# Refining a Nanobody Against a Dyadobacter Lipoprotein

The target is a lipoprotein from the bacterium Dyadobacter, and the sequence shown may be one domain of it. The binder is a nanobody of 113 residues. All the structures and outcomes below are computed, and none has been measured.

Target: MKAQKLPLLISLLLVAGSNACEPGPGRKDINCTEEFRTVGVKISGEPLSDYYTIRLSTSDTIRAKPGIEPSSGWYWILDDSYKELLKNRKEVFRFIGKRGNATVVDEEYLIEADHCHINKVSGKDEI

Starting design: EVQLVESGGGVVQPGGSLRLSCVASRILTDSTYMAWYRQTPGNQRDWLATILSGDEVLYADSVKGRFTVSRDNAKNTVYLQMNSLRPEDTALYYCRDSDYGYWGQGTLVTVSS

Modelled complex:
Amino acid sequence: MKAQKLPLLISLLLVAGSNACEPGPGRKDINCTEEFRTVGVKISGEPLSDYYTIRLSTSDTIRAKPGIEPSSGWYWILDDSYKELLKNRKEVFRFIGKRGNATVVDEEYLIEADHCHINKVSGKDEI
Amino acid sequence: EVQLVESGGGVVQPGGSLRLSCVASRILTDSTYMAWYRQTPGNQRDWLATILSGDEVLYADSVKGRFTVSRDNAKNTVYLQMNSLRPEDTALYYCRDSDYGYWGQGTLVTVSS
């Protein structure tokens, strides 16, 4: 008699949000999620006319690459393309948002990275 | 609303030292983030350092090894110790309450022979 049931129900569909990066001990590259993580902020009110991030340790201005556009009031601050830059360290970044010539958002974000992803340590999710 | 008052600026010769103070109108705790910036005429404010939870401090590369941040929460005060001062350190120095985004009025430091 063969065991008959093996539905292939891989169904534990619960992708349940789950794949936030959390590296496992001793198996780091294998345990990273496929997520491309982005740190951003939701800004209420009229759209910003300009926005950018300043890496405060170097004073460098960082801008979202062409193709990354604000959506539903959400604005890019930094993403996993900076993971190697921040690996095993944390730095303060400053988000600047403008309407016309006026700076209307000026917020600090503490961001770190492990070998998998960037992570926001502190800074507002919504303004 | 938080008020921040910087003091301790003045004129000093190259190679000299100054200690700046920033007194806050609110209670500072070990979890309060406070920052120091400076500004030269015609330029944006440059970040110098942020004191994080406890006594951990992050510094801009341009001041590492010369500037030291500390705090005394019993006095609601954050300090900036500046050593080995150079003419390019001449600026208006601001503290910032990094939690709420408030700025002080600034204190002027002039490094000149």

Numbering runs sequentially along each chain as shown, not by an antibody scheme.

## The site and the starting interface

The site on the target is mixed. Val92 and Leu110 offer hydrophobic surface, Lys90 and Arg94 carry positive charge, and Glu91, Asp106, Glu107 and Glu108 carry negative charge. Leu56, Ser57, Ser122 and Lys124 complete it.

In the modelled complex, the binder's CDR1 places Tyr33 against the target's Leu110. Two framework residues also take part: Tyr37 packs on Arg94 and hydrogen-bonds to Glu108, while Trp47 covers Leu56, Ser57 and Val92. In CDR2, Leu52 packs on Lys90 and Leu110, Leu58 packs on Lys90 and Glu91, and Glu56 forms a salt bridge with Lys90. In CDR3, Arg96 forms salt bridges with Asp106 and Glu108 and hydrogen-bonds to the backbone of Asp106, although it also sits near the like-charged Arg94. Ser98 hydrogen-bonds to Glu108.

Each mutant below is compared with the running best, which at first is the starting design.

## Leucine 58 to aspartate

This mutant carries the substitution leucine 58 to aspartate in CDR2, and it is predicted to bind far worse than the starting design. Leu58 packs on the target's Lys90 and Glu91. With aspartate the model no longer settles on a reliable placement, so no new contacts can be read. A likely reason is that aspartate gives up hydrophobic surface and brings a negative charge close to Glu91. The starting design remains the running best.

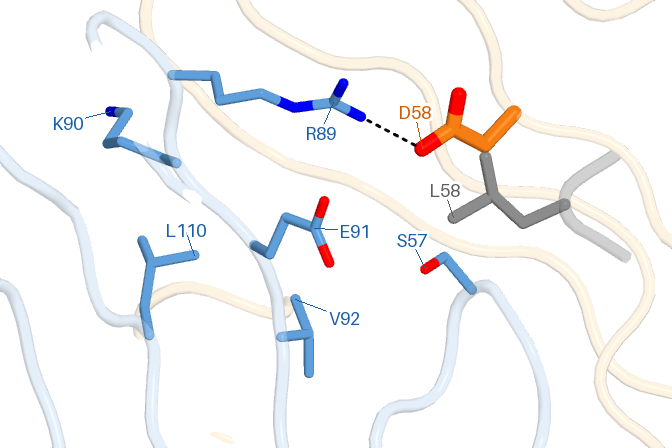
Leucine 58 to aspartate, with the old side chain in gray, the new one in orange and the target's Ser57, Arg89, Lys90, Glu91, Val92 and Leu110 in blue. These views use one predicted model apiece and draw its polar contacts as dashes; the description keeps to bonds found in a majority of the models.

## Serine 31 to threonine

The next substitution, serine 31 to threonine in CDR1, comes out far behind in the prediction. Ser31 has no steady contact with the target, and the mutant yields no dependable pose. The change adds only one methyl group and keeps the hydroxyl, so the contacts do not explain so large a drop. The running best is unchanged.

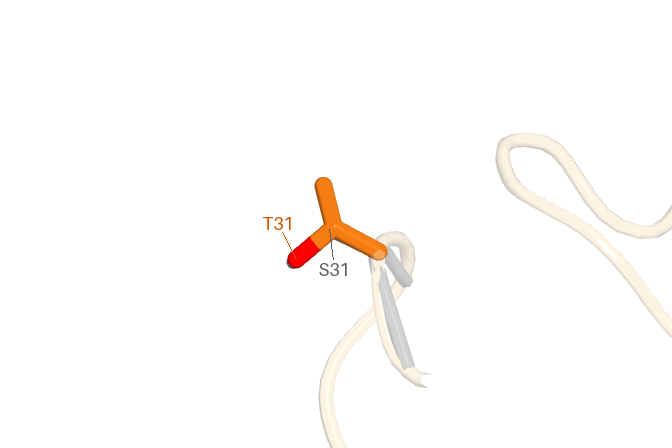
Serine 31 to threonine, with the mutant laid onto the earlier design's pose and no target residue close enough to be drawn.

## Tyrosine 33 to phenylalanine, with glycine 101 to serine

This mutant combines tyrosine 33 to phenylalanine in CDR1 with glycine 101 to serine in CDR3, and it is predicted to bind better than the starting design. Phe33 keeps the contact with the target's Leu110 and adds Ser122. Gly101 touches nothing steadily, whereas Ser101 hydrogen-bonds to the backbone of Asp106 and to Glu107. Some packing is lost elsewhere: Tyr37 on Arg94, Trp47 on Val92 and Leu58 on Glu91. The new hydrogen bonds and the less polar ring may together outweigh those losses, but the pair was tested only as a pair, so neither change can claim the gain. The double mutant becomes the running best.

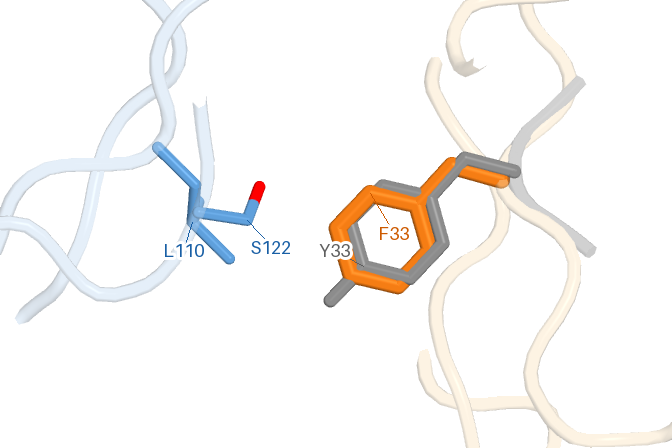
Tyrosine 33 to phenylalanine, beside the target's Leu110 and Ser122.

## Tyrosine 100 to aspartate

Tyrosine 100 to aspartate, in CDR3, is inferior to the running best by the score. Neither the old side chain nor the new one makes steady contact with the target, so the contacts offer no direct explanation. One possibility is charge: aspartate adds a negative group to a loop that faces the acidic Asp106, Glu107 and Glu108. Tyr100 stays.

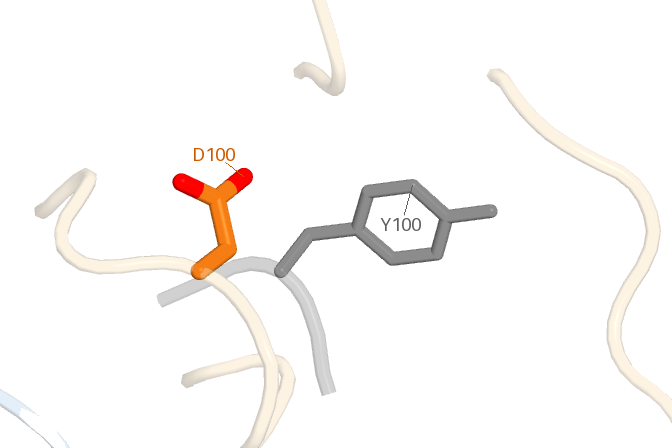
Tyrosine 100 to aspartate, with no target residue close enough to be drawn.

## Arginine 96 to alanine

With arginine 96 to alanine in CDR3, the modelled interface deteriorates greatly. Arg96 holds salt bridges to the target's Asp106 and Glu108, a hydrogen bond to the backbone of Asp106, and packing on Glu108. Alanine can supply neither the charge nor the hydrogen bond, which probably accounts for the loss, and the mutant has no pose that can be trusted. The running best keeps Arg96.

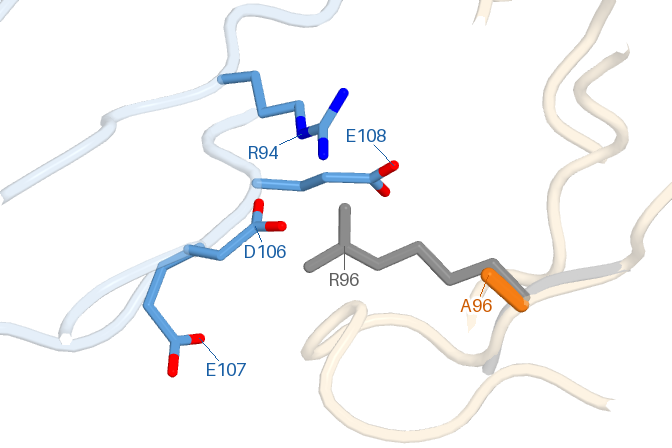
Arginine 96 to alanine, with the mutant laid onto the earlier design's pose beside the target's Arg94, Asp106, Glu107 and Glu108.

## Arginine 96 to valine

Arginine 96 to valine, at the same CDR3 position, is also predicted to bind far worse. Valine is larger than alanine but equally uncharged, and again the model finds no convincing placement. The inference is the same: side-chain bulk does not replace a positive charge facing Asp106 and Glu108. The running best stands.

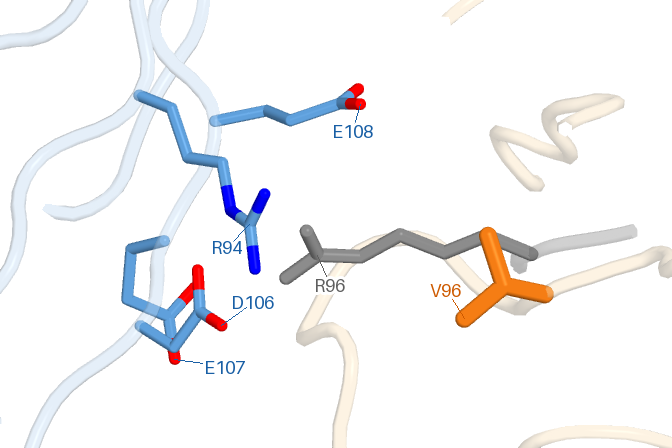
Arginine 96 to valine, beside the target's Arg94, Asp106, Glu107 and Glu108.

## Phenylalanine 33 to histidine, with serine 101 to arginine

This mutant pairs phenylalanine 33 to histidine in CDR1 with serine 101 to arginine in CDR3, and it is far inferior by the score. In the running best, Phe33 packs on the target's Leu110 and Ser122, while Ser101 hydrogen-bonds to Glu107 and to the backbone of Asp106. No reliable pose emerges for the mutant. Histidine is more polar than phenylalanine, which may suit Leu110 poorly, and arginine is much bulkier than serine, but the test cannot say which change does the damage. Neither is kept.

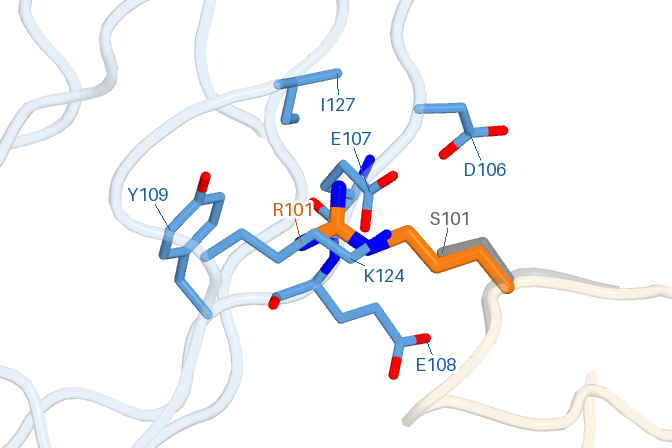
Serine 101 to arginine, with the mutant laid onto the earlier design's pose beside the target's Asp106, Glu107, Glu108, Tyr109, Lys124 and Ile127.

## Threonine 50 to isoleucine

Threonine 50 to isoleucine, in CDR2, is predicted to diminish binding severely. Thr50 only grazes the target's Val92. Isoleucine grazes both Val92 and Glu108, and Trp47 regains its packing on Val92. Since the contacts grow slightly, they do not explain the result; the loss of threonine's polar hydroxyl is one possible factor. Thr50 is retained.

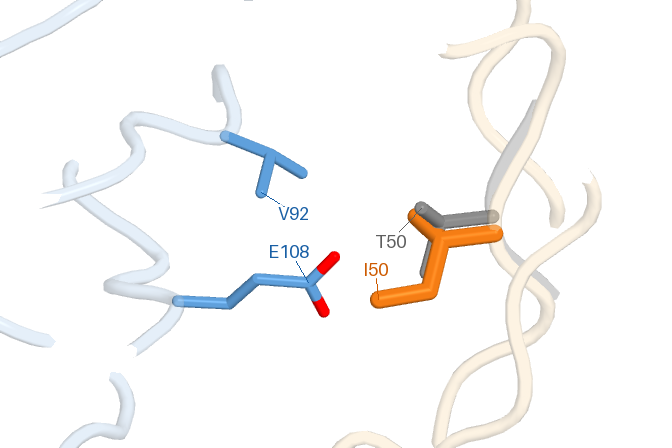
Threonine 50 to isoleucine, beside the target's Val92 and Glu108.

## Arginine 96 to histidine

Arginine 96 to histidine comes out behind the running best in the prediction, by a plain margin. His96 still packs on the target's Glu108, and Tyr37 gains packing on Arg94 and Glu108. Arginine's salt bridges and its hydrogen bond to the Asp106 backbone are gone, however. Histidine is smaller and less reliably charged, so it is probably a poor substitute here. Arg96 stays in the running best.

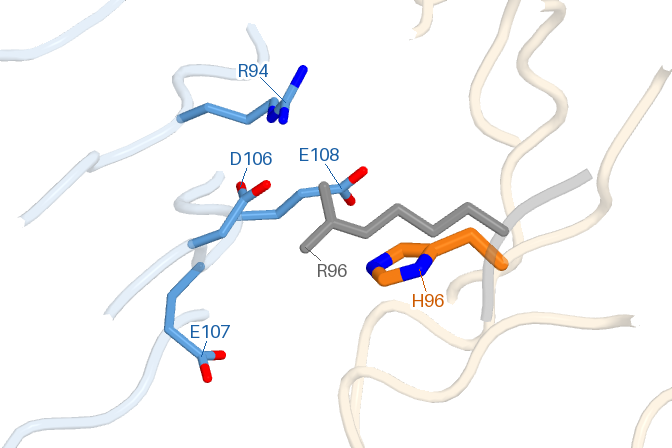
Arginine 96 to histidine, beside the target's Arg94, Asp106, Glu107 and Glu108.

## Alanine 35 to asparagine

The substitution alanine 35 to asparagine, in CDR1, is predicted to bind worse than the running best. Both side chains make only marginal contact with the target's Glu108. Thr50 gains packing on Val92, but Ser98 loses its hydrogen bond to Glu108. The larger, more polar asparagine may disturb its surroundings enough to cost that bond. Ala35 remains.

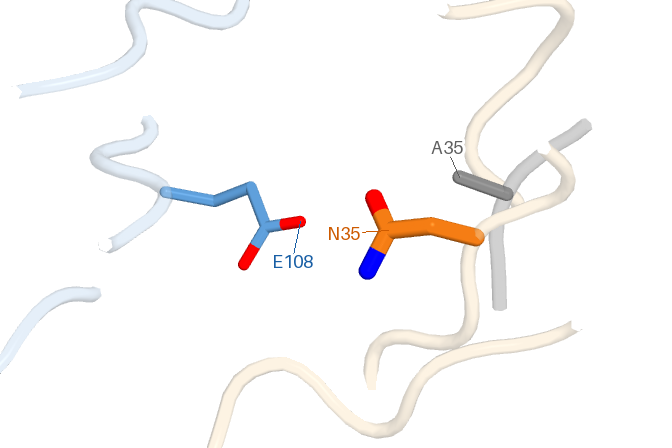
Alanine 35 to asparagine, beside the target's Glu108.

## Threonine 50 to proline

Threonine 50 to proline, again in CDR2, falls far behind in the prediction. Thr50's light touch on Val92 cannot be compared with anything, because the mutant has no trustworthy pose. Proline lacks the hydroxyl and also restricts the backbone, and either could contribute. The running best is unchanged.

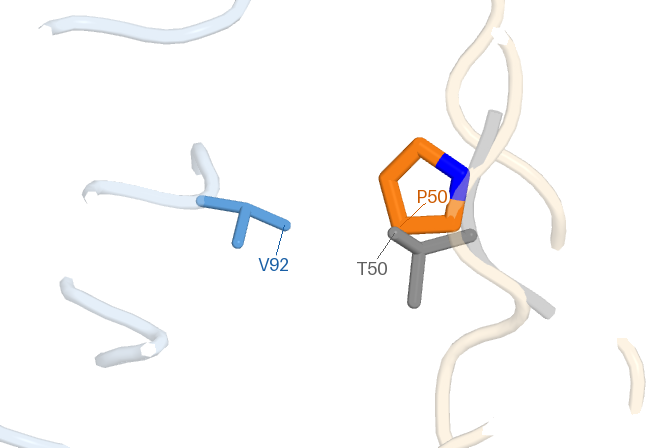
Threonine 50 to proline, with the mutant laid onto the earlier design's pose beside the target's Val92.

## Leucine 58 to methionine

Leucine 58 to methionine, in CDR2, is far inferior to the running best by the score. Leu58 now makes only slight contact with the target's Lys90, Glu91, Val92 and Leu110, and the mutant's pose is too uncertain to interpret. Methionine is also hydrophobic, so polarity cannot be the whole story; its longer, more flexible chain may fit less well. Leu58 stays.

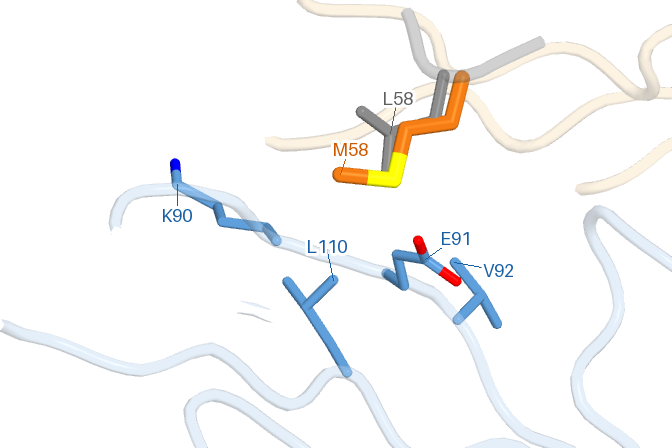
Leucine 58 to methionine, beside the target's Lys90, Glu91, Val92 and Leu110.

## Serine 98 to arginine

Serine 98 to arginine, in CDR3, is predicted to weaken binding. Ser98 hydrogen-bonds to the target's Glu108. Arg98 packs on Glu108 instead and hydrogen-bonds to Ser122, and Leu58 regains packing on Glu91, yet Arg96 loses its packing on Glu108. The bulky newcomer perhaps crowds Arg96. Ser98 is kept.

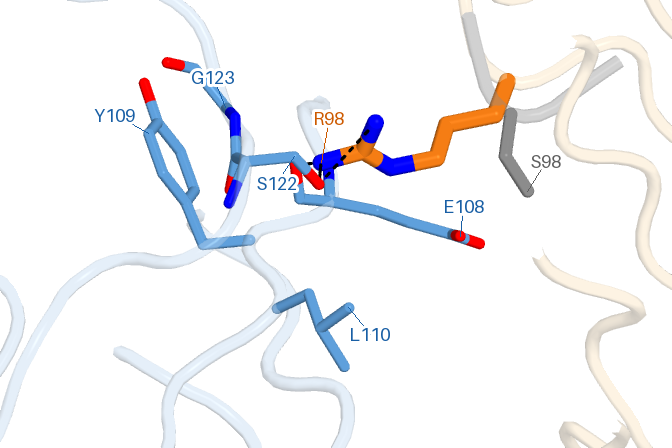
Serine 98 to arginine, beside the target's Glu108, Tyr109, Leu110, Ser122 and Gly123.

## Phenylalanine 33 to leucine

Phenylalanine 33 to leucine, in CDR1, is predicted to boost binding over the running best. Leu33 still packs on the target's Leu110 but gives up Ser122. Meanwhile Thr50 packs more firmly on Val92, and Ser98 adds packing on Glu108. A smaller hydrophobic side chain may let these neighbours sit closer. This mutant becomes the running best.

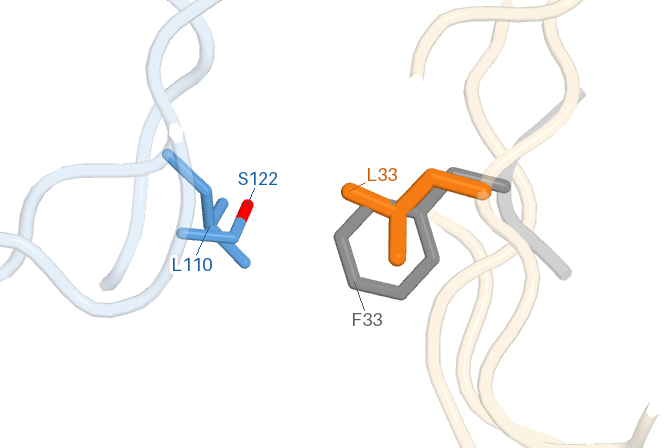
Phenylalanine 33 to leucine, beside the target's Leu110 and Ser122.

## Leucine 52 to phenylalanine, with arginine 96 to tyrosine

This mutant joins leucine 52 to phenylalanine in CDR2 with arginine 96 to tyrosine in CDR3, and its modelled interface is far worse. Phe52 packs on the target's Lys90 as well as Leu110, and Tyr37 gains packing on Arg94 and Glu108. Tyr96 packs on Glu108 but cannot form arginine's salt bridges. The salt bridge from Glu56 to Lys90 also goes, as does Ser101's hydrogen bond to the Asp106 backbone. The lost charge pairs probably matter, though the two changes cannot be separated. The running best stands.

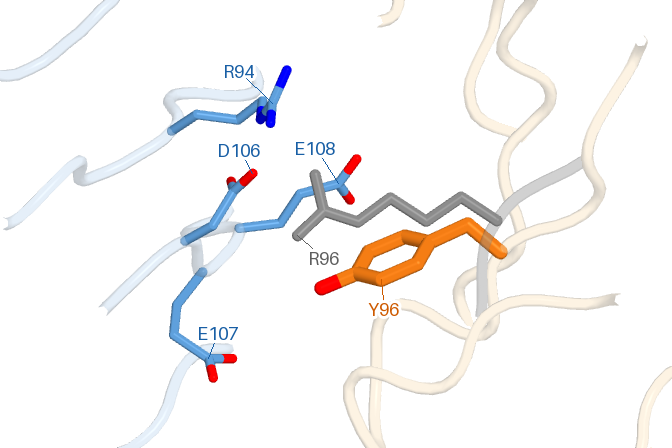
Arginine 96 to tyrosine, beside the target's Arg94, Asp106, Glu107 and Glu108.

## Glycine 54 to lysine

Glycine 54 to lysine, in CDR2, comes out ahead of the running best in the prediction. Neither residue makes steady contact with the target, so the contacts do not explain the gain. Lysine's positive charge might be drawn at longer range to the acidic part of the site, but that is only a suggestion. This mutant becomes the running best.

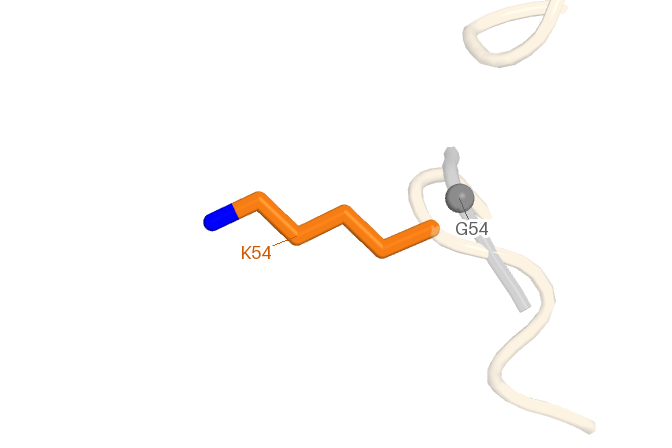
Glycine 54 to lysine, with no target residue close enough to be drawn.

## Threonine 50 to tryptophan

Threonine 50 to tryptophan, in CDR2, is predicted to bind far worse. Thr50 packs on the target's Val92 in the running best, while the mutant has no pose worth reading. Tryptophan is far larger and lacks the hydroxyl, so it probably does not fit the space that threonine fills. Thr50 stays, and the running best is unchanged.

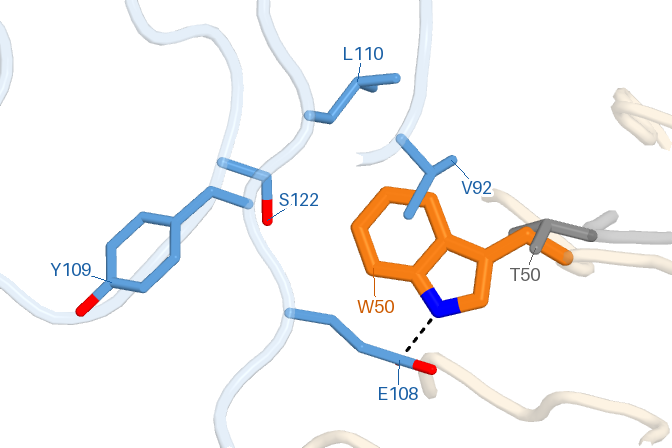
Threonine 50 to tryptophan, beside the target's Val92, Glu108, Tyr109, Leu110 and Ser122.

## The best design

The overall best is the mutant that introduced Lys54. It differs from the starting design by Leu33, Lys54 and Ser101, and is predicted to bind far better.

Best design: EVQLVESGGGVVQPGGSLRLSCVASRILTDSTLMAWYRQTPGNQRDWLATILSKDEVLYADSVKGRFTVSRDNAKNTVYLQMNSLRPEDTALYYCRDSDYSYWGQGTLVTVSS

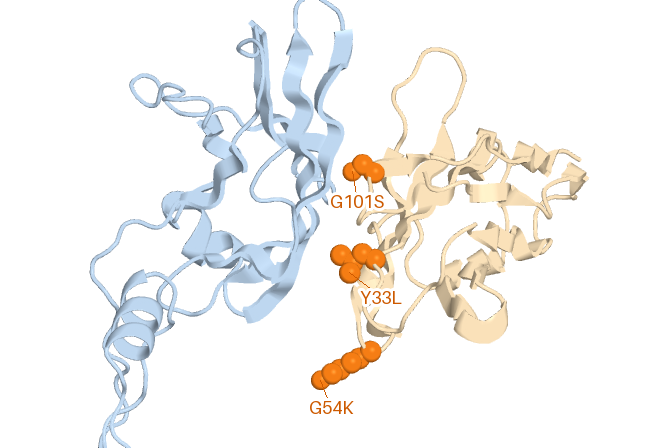
The whole complex, with the target in pale blue, the binder in pale orange, and Leu33, Lys54 and Ser101 as orange spheres.

## What this target wants from a binder

The predictions favor a positive charge in CDR3 facing the target's Asp106 and Glu108. Arg96 fills that role, and alanine, valine and histidine each do worse there; tyrosine also fails, though alongside a second change. Around it, small polar side chains suit the site. Ser98 hydrogen-bonds to Glu108 and is preferred to arginine, while Ser101 reaches Glu107 and the Asp106 backbone, though its benefit was seen only together with a change at position 33.

Near Leu110, position 33 favors a modest hydrophobic side chain: leucine surpasses phenylalanine in a direct comparison. Leu52 packs on the same target residue. Position 58 favors leucine over both aspartate and methionine, even though its contacts become slight. Position 50 favors threonine, since isoleucine, proline and tryptophan all fall far behind. Glu56 pairs with Lys90, Trp47 covers Leu56 and Ser57, Tyr37 hydrogen-bonds to Glu108, and Trp103 packs on Arg94; none of these four was varied, so their importance is inferred from contacts alone.

The predictions advise against removing the charge at 96, enlarging position 50 and adding a negative charge at 58 or 100. They also counsel caution away from the contacts: threonine at 31 is costly and lysine at 54 is helpful, and the modelled contacts account for neither.